A nanobody against a Pseudomonas tail fiber assembly protein

The starting design is a 116-residue nanobody that lies along a helical stretch of its target, a tail fiber assembly protein from Pseudomonas. Every structure and binding effect described here is computed rather than measured.

Target sequence: GLPTPVNWTADVCPDGYFAARYAGSRTSSGEWVKGAWVDDQALTEQEEADLVRKQLVSEAVLKVAKLLEDAALRIAPLQDAVDIDEATEEEIASLKSWKKYRVALNRIPEQLGYPQTIDWPSVPA

Starting design: EVQLVESGGGLVQAGGSLRLSCAASGSISDAFSVGWYRQAPGKQRVVVASILFDGRTLYSNSVKGRFTISRDNAKNTVYLQMNSLKPEDTAVYYCWLDGLYGPNYWGQGTQVTVSS

Residues are numbered sequentially along each chain, not by an antibody scheme. In the binder's CDR1, F32 rests on target L62 and K63. In CDR2, S50 hydrogen bonds to target E59, while F53, R56 and L58 meet target K66, L62 and E59, respectively. In CDR3, D98 forms a salt bridge with target K63, L100 lies across target K63, K66 and L67, and Y101 touches target L67 and V123 and hydrogen bonds to D70. Framework residues reach target F18, V52 and Q55. Each design is made from the best binder so far, called the reference, and compared with it.

Here F32L with L100W sharply lowers predicted binding. No reliable pose emerges, so the new contacts are unknown. Both original side chains lie against target K63, and shrinking one while enlarging the other may spoil that fit.

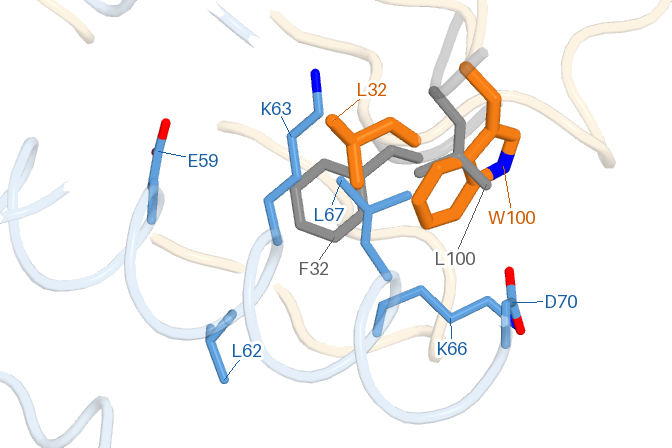
F32L and L100W are laid onto the earlier pose near target L62, K63, K66 and L67, with old side chains gray, new ones orange and target residues blue. The close-ups each come from a single predicted structure, whose polar contacts are dashed; the text goes by what most predictions agree on, which may be fewer bonds.

The F32Q variant's predicted affinity decreases greatly. A flexible, polar amide replaces the ring that covers target L62 and K63, and the binder's placement becomes uncertain. Leucine and the hydrocarbon stem of lysine offer a greasy surface that probably suits phenylalanine better.

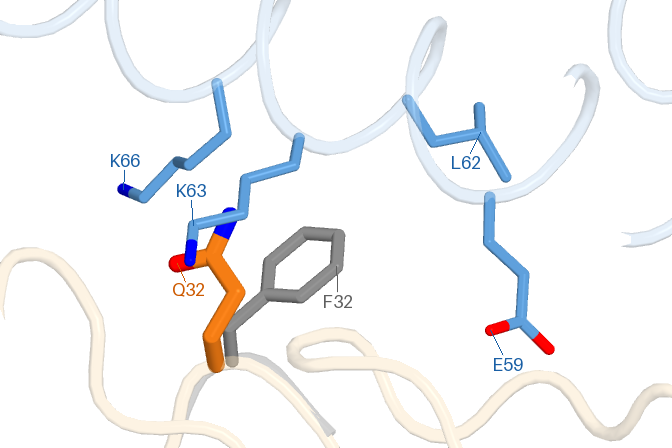
F32Q is laid onto the earlier pose beside target E59, L62, K63 and K66.

With Y59S and L100D on the binder, computed binding is far down. Binder Y59 only grazes target Q55, whereas L100 sits against target L67 and the neighboring lysines. Burying a carboxylate there could be costly, but the paired change and an unsettled pose leave the cause open.

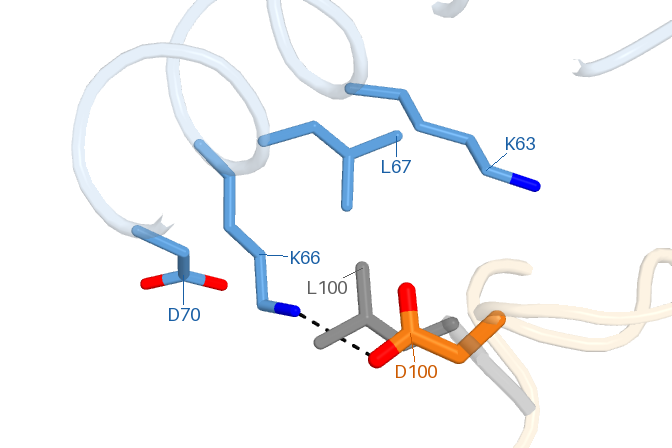
L100D is shown with target K63, K66, L67 and D70.

The prediction flags Y59R with Y101S for a large affinity loss. Serine is probably too short to replace tyrosine against target L67 and V123 or to reach D70. There is no dependable structure to confirm this, and the arginine may also contribute.

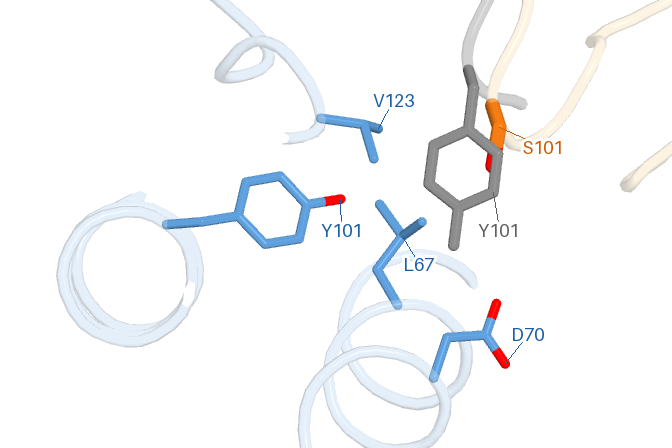
Binder Y101S is shown with target L67, D70, V123 and the target's own Y101.

F32G with S50P is expected to make a far poorer binder than the reference. Glycine removes the ring over target L62 and K63, while proline removes the hydroxyl that bonds to target E59. Either could also disturb the backbone, and the complex cannot be modelled with confidence.

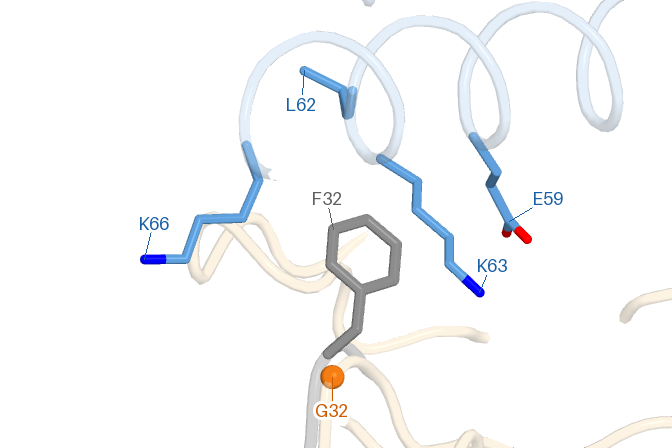
F32G is laid onto the earlier pose near target E59, L62, K63 and K66.

Under F53W and Y101D, modelled affinity moves steeply downward. The ring on target K66 grows, and an acid replaces the tyrosine bonded to target D70. Repulsion between the aspartates is plausible, though no clear pose supports it.

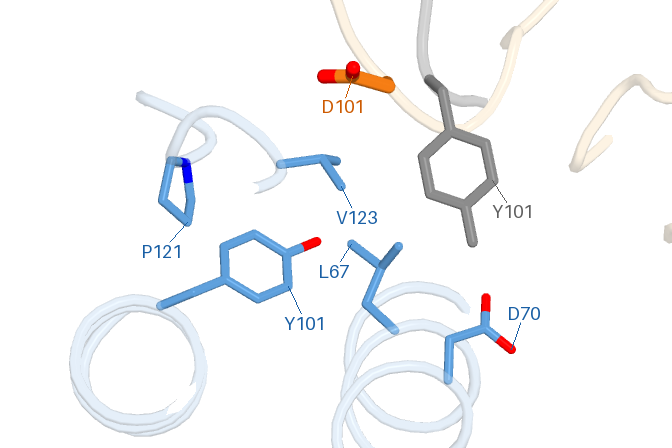
Binder Y101D appears beside target L67, D70, P121 and V123.

Here F53S with D98N lowers predicted binding. The pair gives up the ring against target K66 and the charge paired with target K63. The resulting geometry is uncertain, and this design cannot separate the effects. The starting design remains the reference.

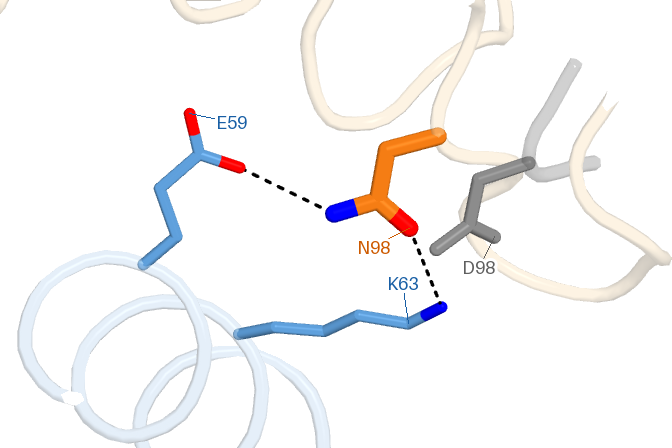
D98N is shown with target E59 and K63.

The predicted affinity of the variant with L52Y and W96Y increases. Where L52 only brushes target L62, Y52 lies against both L62 and E59 and hydrogen bonds to the glutamate. Binder position 96 has no stable target contact before or after, so Y52 is the likelier cause, though it is not isolated. As the binder resettles, F53 gains contact with target L62, while S50, R56 and S62 lose their holds on target E59, L62 and F18, respectively. Both substitutions enter the reference.

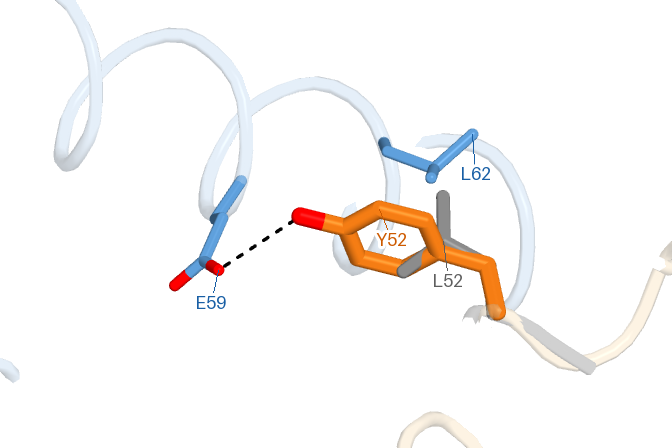
L52Y is shown with target E59 and L62.

With F53S and R56L on the binder, computed binding is far below the new reference. F53 now covers target L62 and K66, whereas R56 scarcely reaches L62. Losing the ring is the more obvious suspect, but the variant has no trustworthy pose.

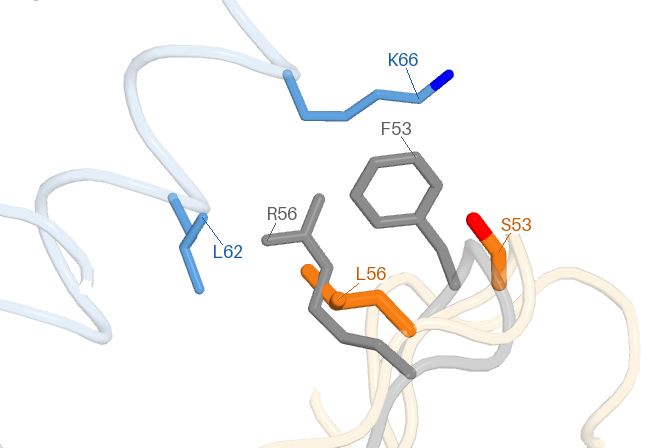
F53S and R56L appear beside target L62 and K66.

The prediction flags D98N alone for an affinity gain. The salt bridge to target K63 gives way to hydrogen bonds with both E59 and K63. An amide can donate to glutamate and accept from lysine, which may suit this mixed patch better than a negative charge near E59. The pose adjusts so that the binder's G99 backbone also bonds to target K63, while F53 leaves target L62 and L100 leaves K63. D98N is carried forward. Its earlier loss alongside F53S may therefore reflect the serine, although the background differs too.

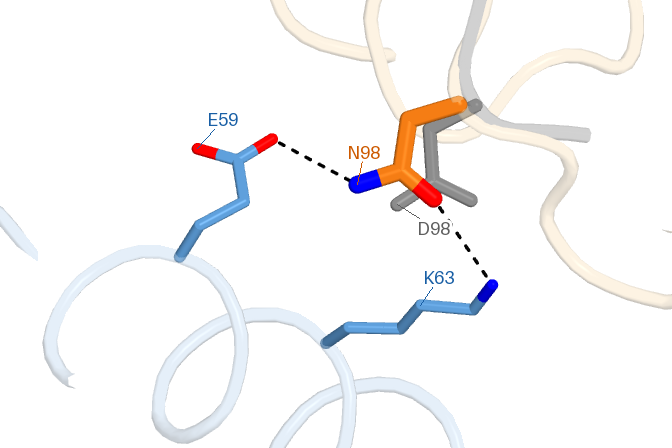
D98N is shown with target E59 and K63, with the old binder laid onto the new pose.

F32Y is expected to make a much poorer binder than the reference. Phenylalanine here spans target L62, K63 and K66. In a shifted pose, tyrosine hydrogen bonds to the K63 backbone but packs only against that residue. Accommodating the hydroxyl seems to cost more in packing than the bond returns.

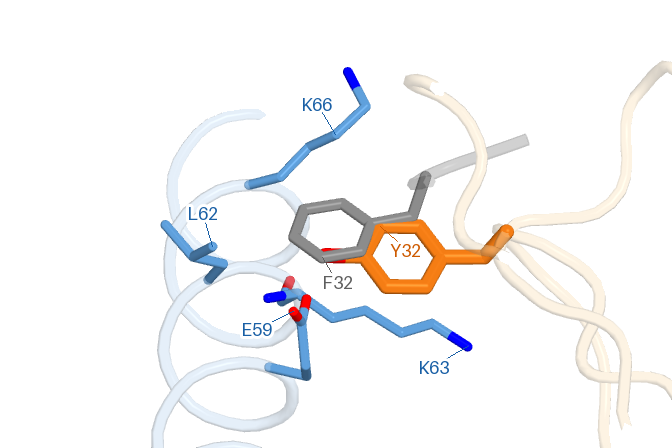
F32Y is shown among target E59, L62, K63 and K66.

Under F53S and L100F, modelled affinity moves far downward. Serine removes a ring that now touches target L2 and K66, and phenylalanine adds bulk where leucine fits against target K66 and L67. With no settled pose, either could be responsible.

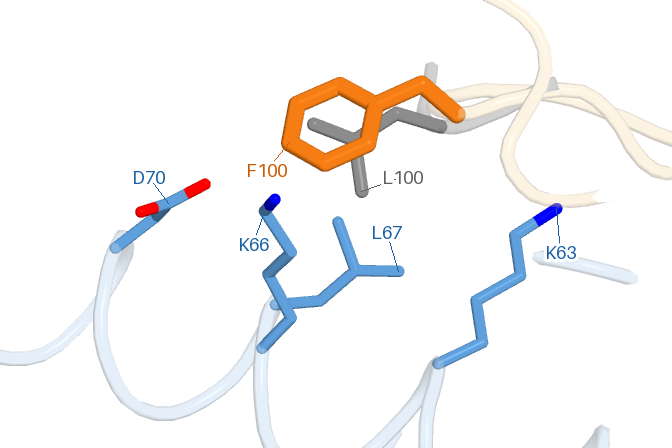
L100F appears beside target K63, K66, L67 and D70.

Here D54N keeps predicted binding about steady. In CDR2, D54 touches target L2, whereas N54 finds no lasting partner after the binder shifts. That contact apparently matters little, and the reference keeps D54.

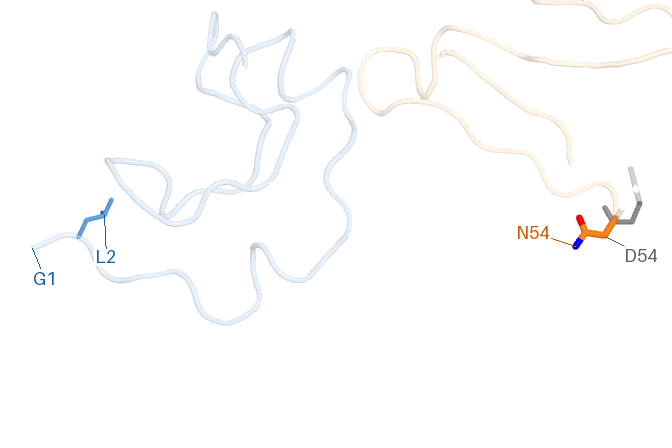
D54N is shown with target G1 and L2.

The predicted affinity of the variant with F53W and N104S increases greatly. The binder repositions, with W53 staying on target K66 but giving up target L2. In CDR3, S104 loses the glancing contact of N104 with target K63. A broader ring may cover the lysine stem better, but the contacts do not explain so large a gain, and neither substitution is isolated. Both join the reference, and the result casts suspicion on Y101D in the earlier pairing with F53W.

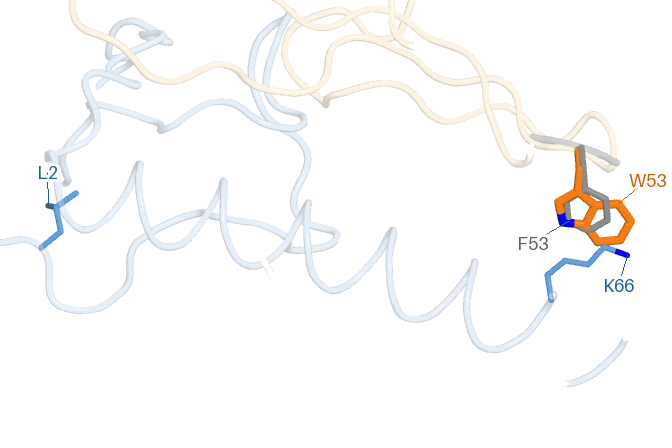
F53W is shown with target L2 and K66.

With G99Y and Y101M on the binder, computed binding is sharply down. A bulky residue at position 99 may distort the backbone that bonds to target K63. Methionine could still meet target L67 and V123 but has no hydroxyl for D70. Both ideas remain inferences, since no reliable placement is found.

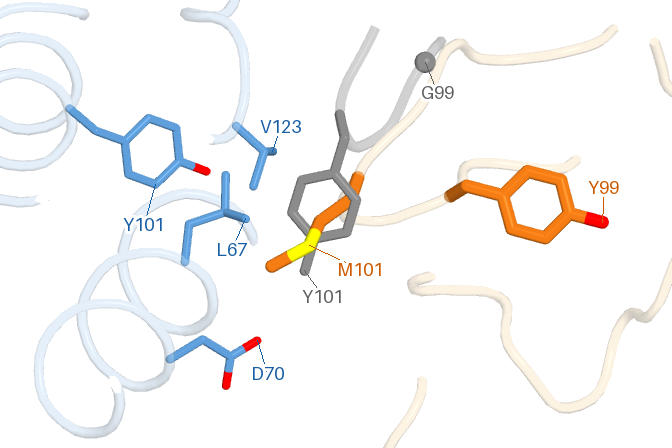
Binder G99Y and Y101M appear with target L67, D70 and V123.

The prediction flags L100Y for an affinity loss. Tyrosine retains the packing on target K66 and L67 and adds a hydrogen bond to target D70, but binder Y101 loses both its bond and its packing there. The shifted binder also gains a backbone bond from G102 to target K63 and loses that from V47 to target Q55. The new tyrosine seems to take its neighbor's partner at a net cost, so L100 stays.

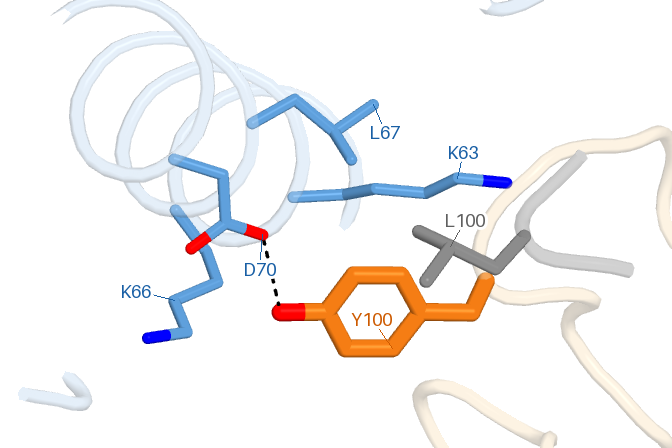
L100Y is shown with target K63, K66, L67 and D70.

Y52F with N98D is expected to make a far poorer binder than the reference. F52 still lies on target E59 and L62, and D98 restores the salt bridge to target K63, but neither hydrogen bonds to E59. In the altered pose, binder S50 replaces S33 as a partner for that glutamate. In the framework, K43 trades packing for a salt bridge with target E48, Q44 loses its backbone bond to E48, and V46 meets target V52. Poorer hydrogen bonding around target E59 plausibly outweighs the gains.

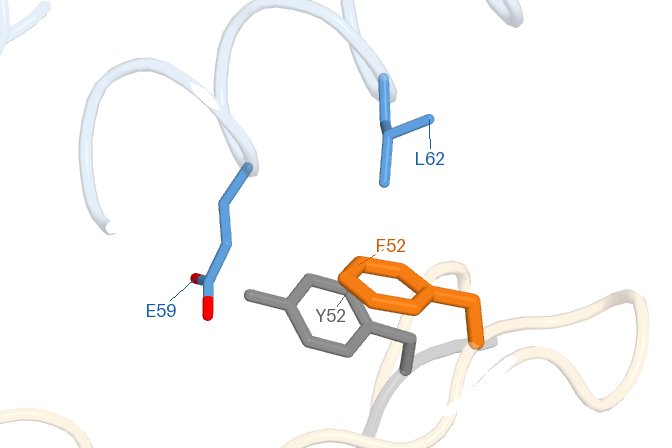
Y52F is shown with target E59 and L62.

Under Y52D and N98D, modelled affinity moves steeply downward. Side chains that donate hydrogen bonds to target E59 become acids, and the ring over target L62 disappears. Charge repulsion is a reasonable explanation, although the bound arrangement is unresolved.

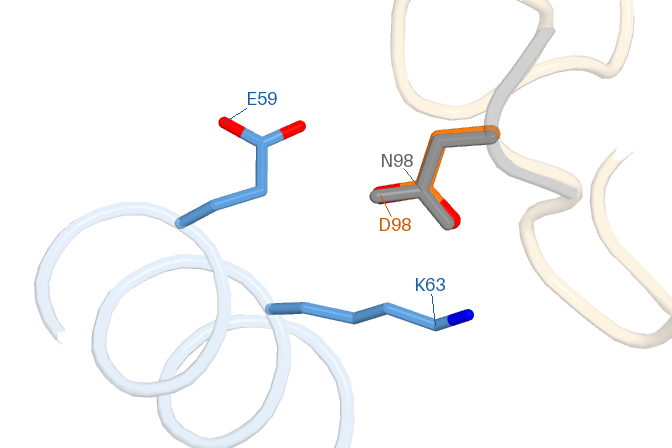
N98D is laid onto the earlier pose beside target E59 and K63.

The best design overall carries L52Y, F53W, W96Y, D98N and N104S. It is predicted to bind far better than the start, with a confidently modelled interface.

Final design: EVQLVESGGGLVQAGGSLRLSCAASGSISDAFSVGWYRQAPGKQRVVVASIYWDGRTLYSNSVKGRFTISRDNAKNTVYLQMNSLKPEDTAVYYCYLNGLYGPSYWGQGTQVTVSS

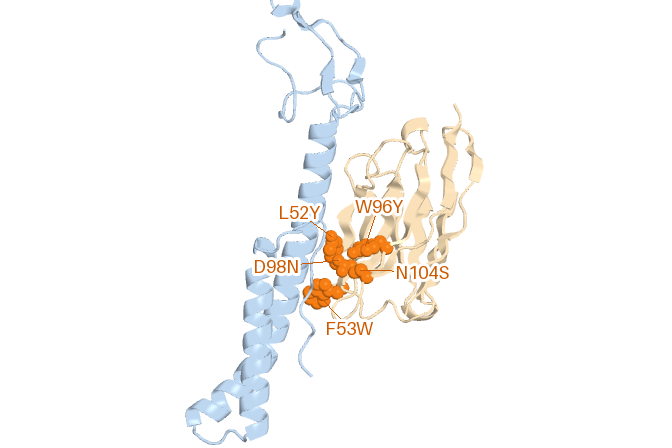
The whole final complex shows the target in pale blue and the binder in pale orange, with side chains that differ from the start as orange spheres.

The predictions favor a binder that offers neutral hydrogen bonding groups to target E59 and K63 while covering the nonpolar surface around them. Tyrosine at binder position 52 and asparagine at 98 supply those groups, helped by S33 and the G99 backbone. The cover comes from phenylalanine at 32 over target L62 and K63, a large aromatic at 53 on target K66, and leucine at 100 against target K66 and L67. Binder Y101 holds one end of the site at target L67, D70 and V123, and framework K43, Q44 and V47 hold the other at target E48, V52 and Q55.

The predictions disfavor making binder position 32 more polar, even by a hydroxyl, placing acids near target E59, and setting up competition for target D70. Designs that lose the ring at binder position 53 or 101 also fare poorly, though that evidence comes only from paired substitutions. On this surface, a new hydrogen bond appears to help only when it is worth more than the contacts it displaces.